# Reshaping a minibinder against a nickel transporter

The target was a nickel transporter from Candidatus Pelagibacteraceae, or possibly one domain of it. Nothing was measured in a lab: every structure and outcome here was computed.

Target sequence: MRICLAVIVYFLINSNSLNAHELWLEADQYKLKSGEKLIANIKVGQNLVGESYPYLSQETERLFLVSKKGFKKLNQIDGDYPAIQQTVNYSGIQYLYYQSNKEFLKYQDYKTFIEFTDEYDLNYDLKNKNIPNEIYQRFSKIIFNGEPNSFFKTKQNLEFEIVNQNDPYQNNISEIKIFLKKKPFIDKKIIVFFKNENGFERKIYQTDTNGFVKIDSSKKGLYLISAVDLETLNLIDQIKYKADYYSRWASLTFRKN

Starting design: MSEEEEEEEREEISRELEALAEEIREAKHRHPGDREIIVEAVKILWSAKKGLFEPPQAVDFDALYEQIEEIRELLRELRRR

Predicted structure:
């Protein structure tokens, strides 16, 4: 029986619960061999402390695995817990992708919205003085370790995606390029959350004029790379979604042992 | 309610929701023909977890306890089948 003590331990970051909440995928093991079972949770929370959600198809737009062997759509059953369970047939580097549906959020005050936008240095239009409504969507992935010399760069598979340019398992510096709508995600704040048995760290980076950033990934432990985009909706989309803003949340998880 | 007391209550409810997730998973296996009840229980669980961990406002503990009881009623219905 496995007990995830990290989920049980209070990591007491000041829980003024109005800050941004990340969604990430978290696996029980990060190196996989053919015939082994990939087991992953859909986690939502702050600072790498969060809740696991069971699989629910109405919340899931896409769920798939990418390797050198190609694309594999995953078909989970509502109520699966952990949400993602798949026997793999490949021993090299491979990638798990999750895309949520769009969700609606009604803010109760402007302060909450401003705190969120400040946390990620988001640009937006404040023409509307009303307390905002927002739609949001999550785009998450894991890179799993595998046999030596199996690293490959994926093409962009999600609308908002963090893409490793090198193998994070073989390098102390992870080279990352981030894409939004097939374009580089330029001059944007990125937050990297890190956790191991010794504690928790949060480091802030910024993508360059080509959408690249170099992340210190030298320590053993769990890494979560997080990026957020906020779009001020035009009038047509405001009517369609009954919302003022559309936020997109990208995450990438890997664990070094 | 103090910050410490609120955090303790959130943790207690979190453990309860995790236990319910496991009970729903087990019920799904024992009752493979009762997909609609399982889906409803999962939807309520998702809503409860969102209300605990992604609230746009202060956590509504009364609503969470009500959602927990709703899930328990669905699981009791399954056991009667």

The 81-residue binder met a site made largely of loops and strands. Its first helix lay against target Gly79, Asp80 and Tyr81. Its second crossed target Pro54 and Leu56, with Lys49 and Lys50 reaching a cluster of target glutamates, and the following loop extended toward target Gln108.

## Mutant 1: E18R/K50L

Our calculations indicated that E18R/K50L strongly disfavored complex formation. Binder Glu18 had rested on target Tyr81, and Lys50 had formed salt bridges with target Glu59 and Glu103. Leucine cannot pair with those acids, a possible cause, but no reliable pose emerged.

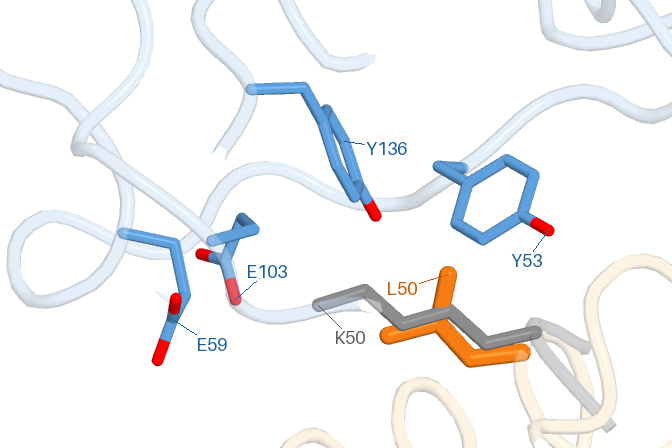
K50L near target Tyr53, Glu59 and Glu103, with the old side chain gray, the new one orange and target residues blue. In every panel, a dashed line is a polar contact in that particular model; the discussion ignores those that don't recur across predictions.

## Mutant 2: E18Y/E22N

Predicted binding for E18Y/E22N was weaker than for the starting design. Both first-helix positions still touched target Tyr81, and binder Arg25 gained a hydrogen bond to its backbone. These contacts did not explain the decline.

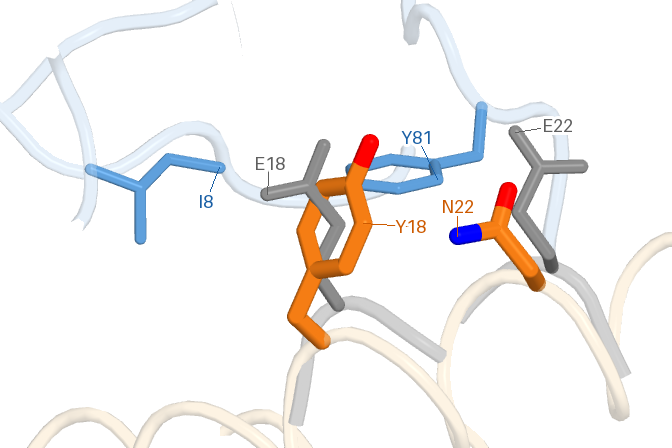
E18Y and E22N beside target Tyr81.

## Mutant 3: A21K/V42H/F53D

Carrying A21K/V42H/F53D, the binder was severely impaired in modelled binding and could not be placed with confidence. Binder Ala21 had sat against target Tyr81, Val42 against target Pro54 and Leu56, and Phe53 against target Glu51. Lysine may have crowded the first site, and aspartate may have repelled the glutamate.

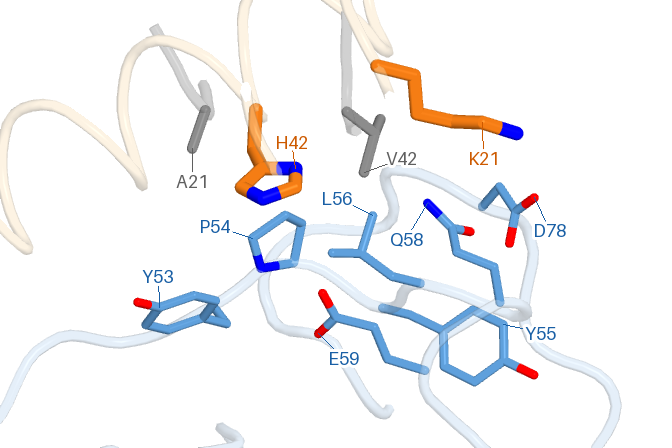
V42H and A21K with target Pro54, Leu56 and Asp78.

## Mutant 4: V42D/K43Y/K50Y

Judged against the starting design, V42D/K43Y/K50Y greatly diminished predicted binding, leaving no trustworthy pose. The swaps put a charge where binder Val42 had met nonpolar residues, replaced the Lys43 that hydrogen-bonded to target Gln58, and removed Lys50's charge. Any of these could have mattered.

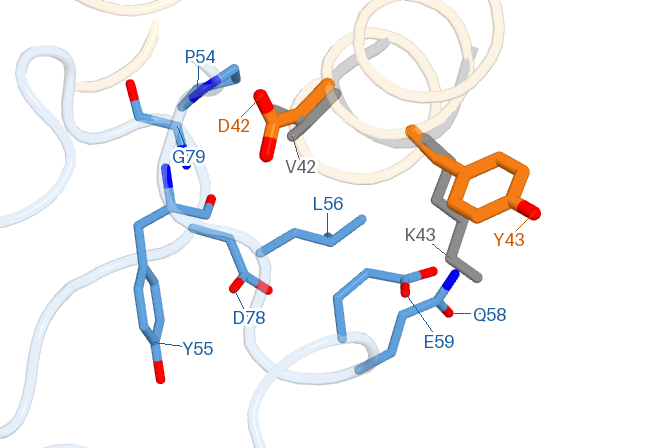
K43Y and V42D, laid onto the earlier pose, near target Pro54, Leu56 and Gln58.

## Mutant 5: E18L/K43R

Our calculations indicated that E18L/K43R heavily disfavored the complex. Binder Leu18 still lay on target Tyr81, but Arg43 only grazed target Leu56 and Gln58, losing lysine's packing and hydrogen bond. Keeping the charge had not preserved the fit, although the swap at 18 may also have contributed.

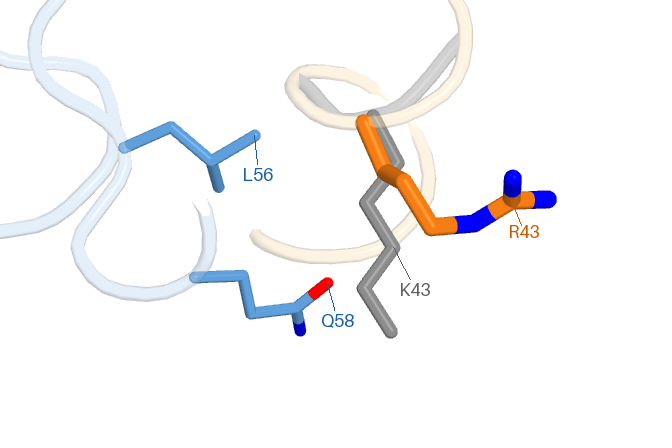
K43R beside target Leu56 and Gln58.

## Mutant 6: W46Y/F53Q

Predicted binding for W46Y/F53Q was stronger than for the starting design. Binder Tyr46 kept tryptophan's packing against target Tyr53, Pro54, Leu56 and Glu59, though not its hydrogen bond. Binder Gln53 hydrogen-bonded to target Tyr53 and the backbone of target Val44, using an amide that phenylalanine lacks. That plausibly helped, but neither swap was tested alone. Both were carried forward as the best design so far.

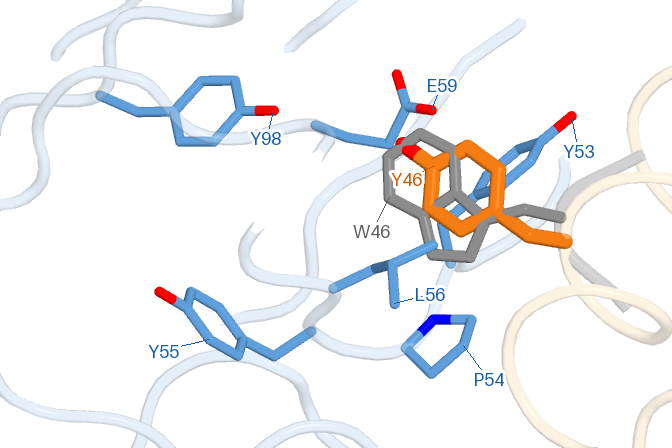
W46Y among target Tyr53, Pro54, Leu56 and Glu59.

## Mutant 7: A21Y/V39Y/Q53I

With A21Y/V39Y/Q53I, computed binding fell far below that of the best design so far, and no dependable pose was found. Isoleucine could not reproduce binder Gln53's side-chain hydrogen bonds. The tyrosines also added bulk where small residues had met target Tyr81 and Asp78.

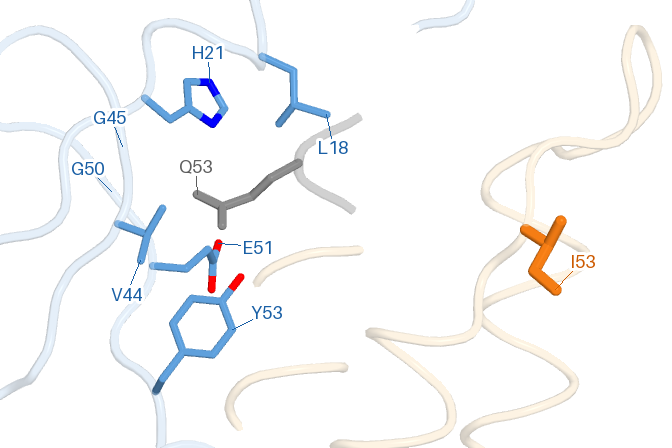
Q53I, laid onto the earlier pose, near target His21, Val44, Glu51 and Tyr53.

## Mutant 8: R25G/K28R/A58Q

Judged against the best design so far, R25G/K28R/A58Q improved predicted binding. Binder Arg28 kept lysine's salt bridge with target Asp80, while Gly25 gave up most contact with target Tyr81. In the binder's loop, Gln58 packed against target Gln108, which alanine had scarcely reached. The longer reach may have helped, and all three swaps were kept.

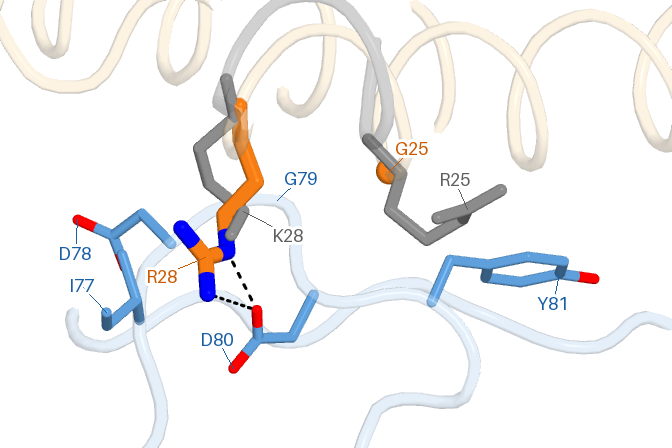
K28R and R25G along target Ile77 through Tyr81.

## Mutant 9: A21W/G25F/K50M

Our calculations indicated that A21W/G25F/K50M strongly disfavored complex formation relative to mutant 8. Large rings replaced small binder residues facing target Tyr81, and methionine could not keep Lys50's salt bridge with target Glu103. Without a credible pose, crowding and lost charge remained only suspects.

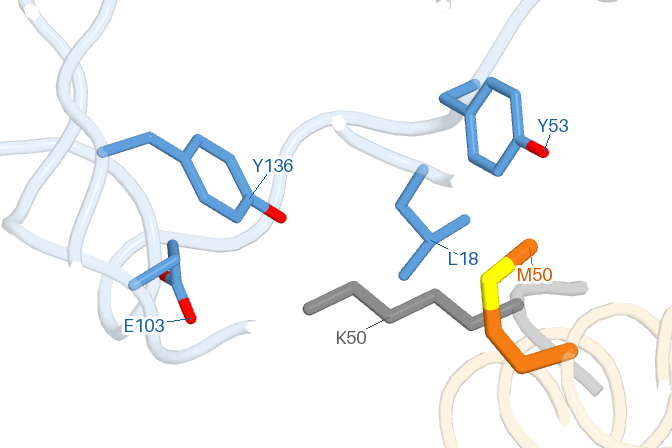
K50M near target Tyr53, Glu103 and Tyr136.

## Mutant 10: V42A/K43I

Modelled binding for V42A/K43I was about level with the best design so far. Binder Ala42 largely withdrew from target Pro54 and Leu56. Ile43 lost lysine's hydrogen bond to target Gln58 but packed against both it and Leu56, perhaps compensating. The pair was not kept.

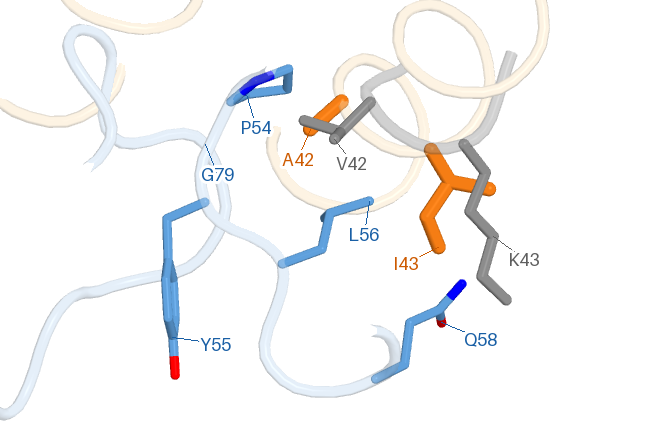
V42A and K43I near target Pro54, Leu56 and Gln58.

## Mutant 11: R35V/V39L/K49R/P55K

Carrying R35V/V39L/K49R/P55K, the binder was greatly impaired in predicted binding relative to mutant 8. Binder Val35 lost arginine's salt bridge with target Asp78, which Leu39 still touched. Arg49 kept the salt bridge with target Glu51 but packed less widely, and Lys55 found no stable partner. Mutant 10 had lost the Asp78 bridge harmlessly, so that alone seemed an insufficient explanation.

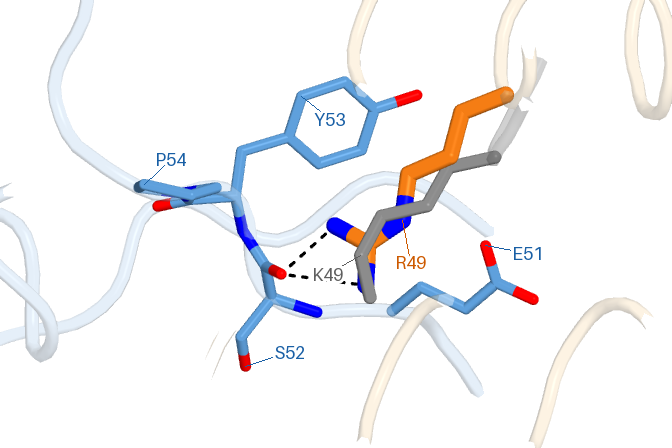
K49R beside target Glu51, Ser52 and Tyr53.

## Mutant 12: K43I/K49L

Judged against the best design so far, K43I/K49L left computed binding about unchanged and was set aside. Binder Ile43 again covered target Leu56 and Gln58. Leu49 gave up the salt bridge with target Glu51 and the hydrogen bond to target Ser52, yet still packed against target Glu51 and Tyr53. A positive charge at 49 therefore appeared dispensable here.

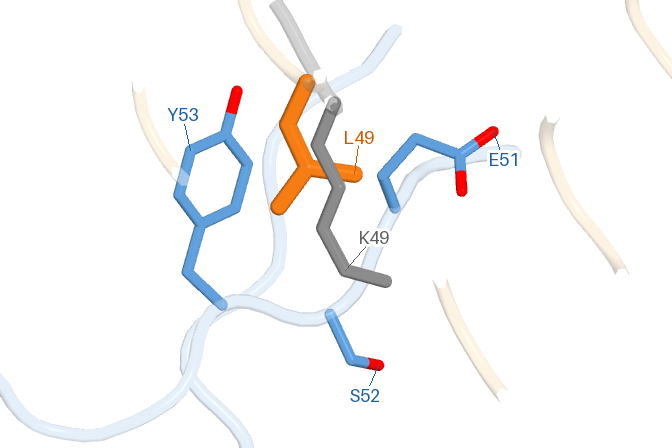
K49L beside target Glu51, Ser52 and Tyr53.

## Mutant 13: V42T/P55K

Our calculations indicated that V42T/P55K was roughly neutral toward complex formation, so mutant 8 stood. Binder Thr42, shaped like valine, stayed against target Pro54 and Leu56. Lys55 gained a salt bridge with target Asp109 and a hydrogen bond to target Thr112, but binder Tyr46 lost its hydrogen bond to the target backbone, possibly offsetting them.

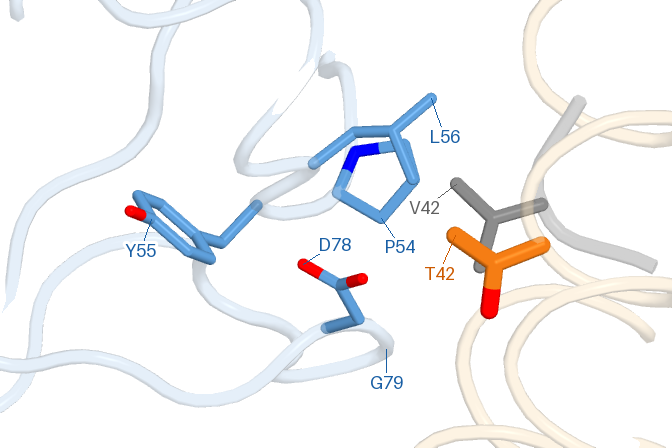
V42T near target Pro54, Leu56 and Gly79.

## Mutant 14: E18R/R35Q/L52V/E54D

Predicted binding for E18R/R35Q/L52V/E54D was far weaker than for the best design so far. Binder Arg18 left target Tyr81 to pair with target Glu51, which lost its hydrogen bond to binder Ser14. Gln35 traded a salt bridge for a backbone hydrogen bond at target Asp78, while Val52 and Asp54 made little contact. The new charge pair may have displaced more useful interactions.

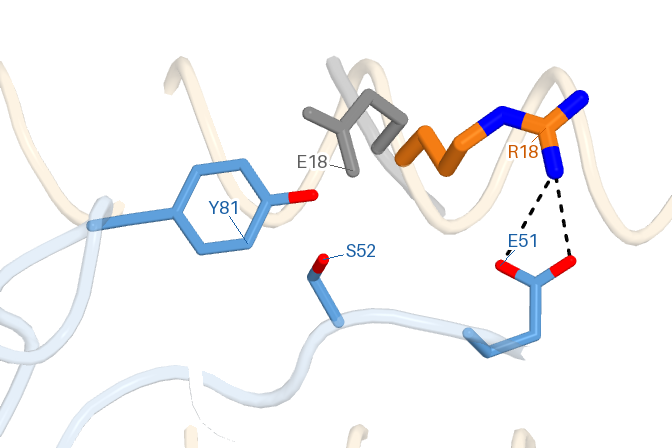
E18R with target Glu51, Ser52 and Tyr81.

## Mutant 15: E22R/G25D/V42M/Y46S

With E22R/G25D/V42M/Y46S, expected binding was about the same as for mutant 8, which remained the reference. The pose shifted: binder Arg22 left target Tyr81, Asp25 only brushed it, and Arg28 lost packing. Ser46 kept only target Pro54 of tyrosine's partners. Flexible Met42 reached target Gly79 and Tyr81, perhaps making up for the lost ring.

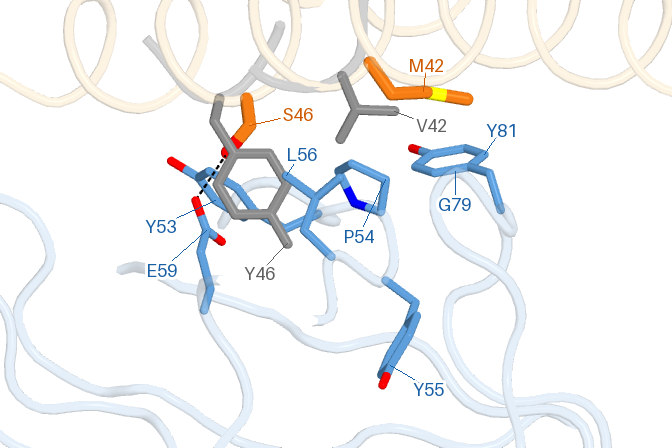
Y46S and V42M near target Tyr53, Pro54, Leu56 and Tyr81.

## Mutant 16: E18F/A21L/K49D/Q58S

Judged against the best design so far, E18F/A21L/K49D/Q58S sharply diminished predicted binding and gave no convincing pose. Binder Asp49 would face target Glu51 with a like charge, plausibly harsher than neutral leucine. The other swaps enlarged the residues beside target Tyr81 and shortened the one reaching target Gln108.

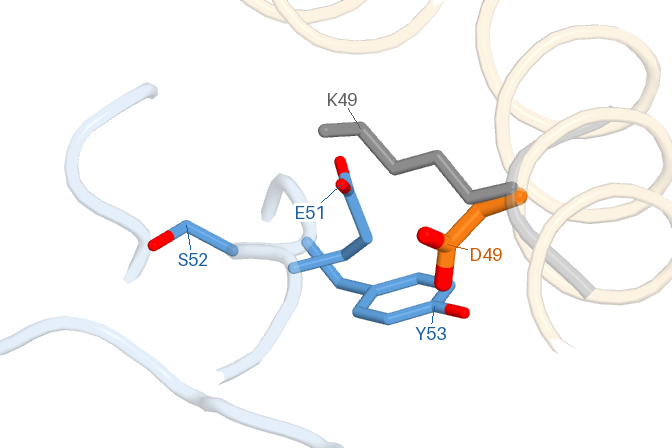
K49D, laid onto the earlier pose, beside target Glu51, Ser52 and Tyr53.

## Mutant 17: A21G/E22Q/I38V/V39K

Our calculations indicated that A21G/E22Q/I38V/V39K made little difference relative to mutant 8, and it was not adopted. Binder Gln22 stayed on target Tyr81, Gly21 loosened from it, and Val38 remained peripheral. Lys39 formed a salt bridge with target Asp78 as binder Arg35 lost its own, apparently an even exchange.

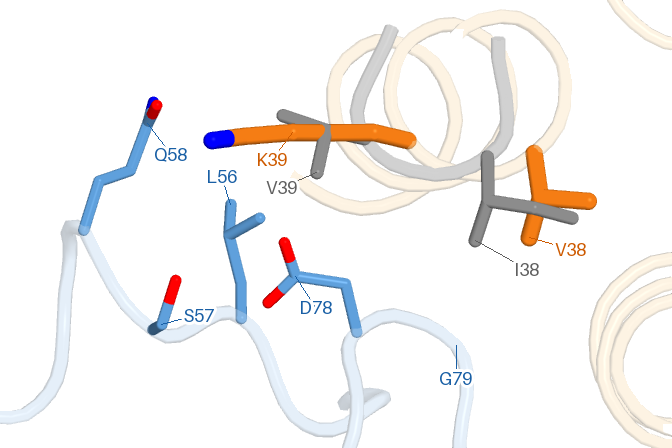
V39K and I38V near target Asp78 and Gly79.

## Mutant 18: E7L/V39K/V42A/K43I

Modelled binding for E7L/V39K/V42A/K43I was stronger than for the best design so far. Binder Leu7 packed against target Tyr10, where glutamate had made no lasting contact. Lys39 again paired with target Asp78, freeing Arg35 to lie on target Ile77, while Ala42 and Ile43 behaved as in mutant 10. Since that pair had been neutral, the gain probably involved Leu7, Lys39 or their combination with it. All four were kept.

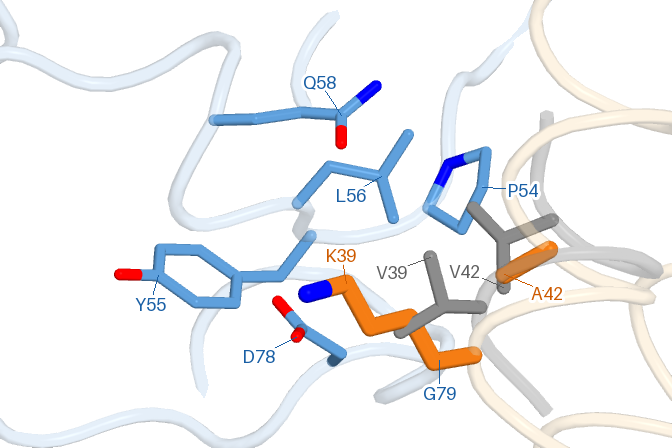
V42A and V39K near target Pro54, Leu56 and Asp78.

## What the predictions favor

Mutant 18 was the overall best, with a confidently modelled interface and predicted binding far above the start. It combined the swaps of mutants 6, 8 and 18.

Final design: MSEEEELEEREEISRELEALAEEIGEARHRHPGDREIIKEAAIILYSAKKGLQEPPQQVDFDALYEQIEEIRELLRELRRR

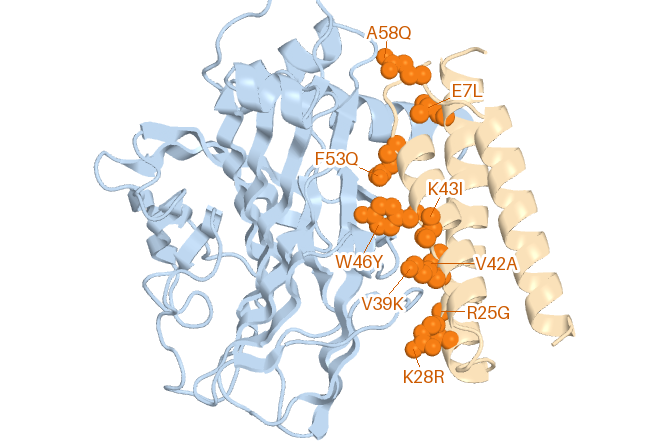
The final complex, with the target pale blue, the binder pale orange and changed side chains as orange spheres.

The predictions favored positive binder residues opposite target acids: Arg28 at Asp80, Lys39 at Asp78 and Lys50 at Glu103. They favored nonpolar or aromatic packing from binder Leu7 on target Tyr10, Ile43 on target Leu56, and Tyr46 around target Pro54. Glutamine suited binder position 53, hydrogen-bonding to target Val44 and Tyr53, and position 58, reaching target Gln108. Beside target Tyr81, the preference was for binder Glu18 and a small residue at 21.

Every mutant that replaced binder Glu18 or Lys50, enlarged Ala21, or placed aspartate at 42, 49 or 53 lost predicted binding. Those swaps are the ones to avoid, although each came with others, so its individual cost remained an inference.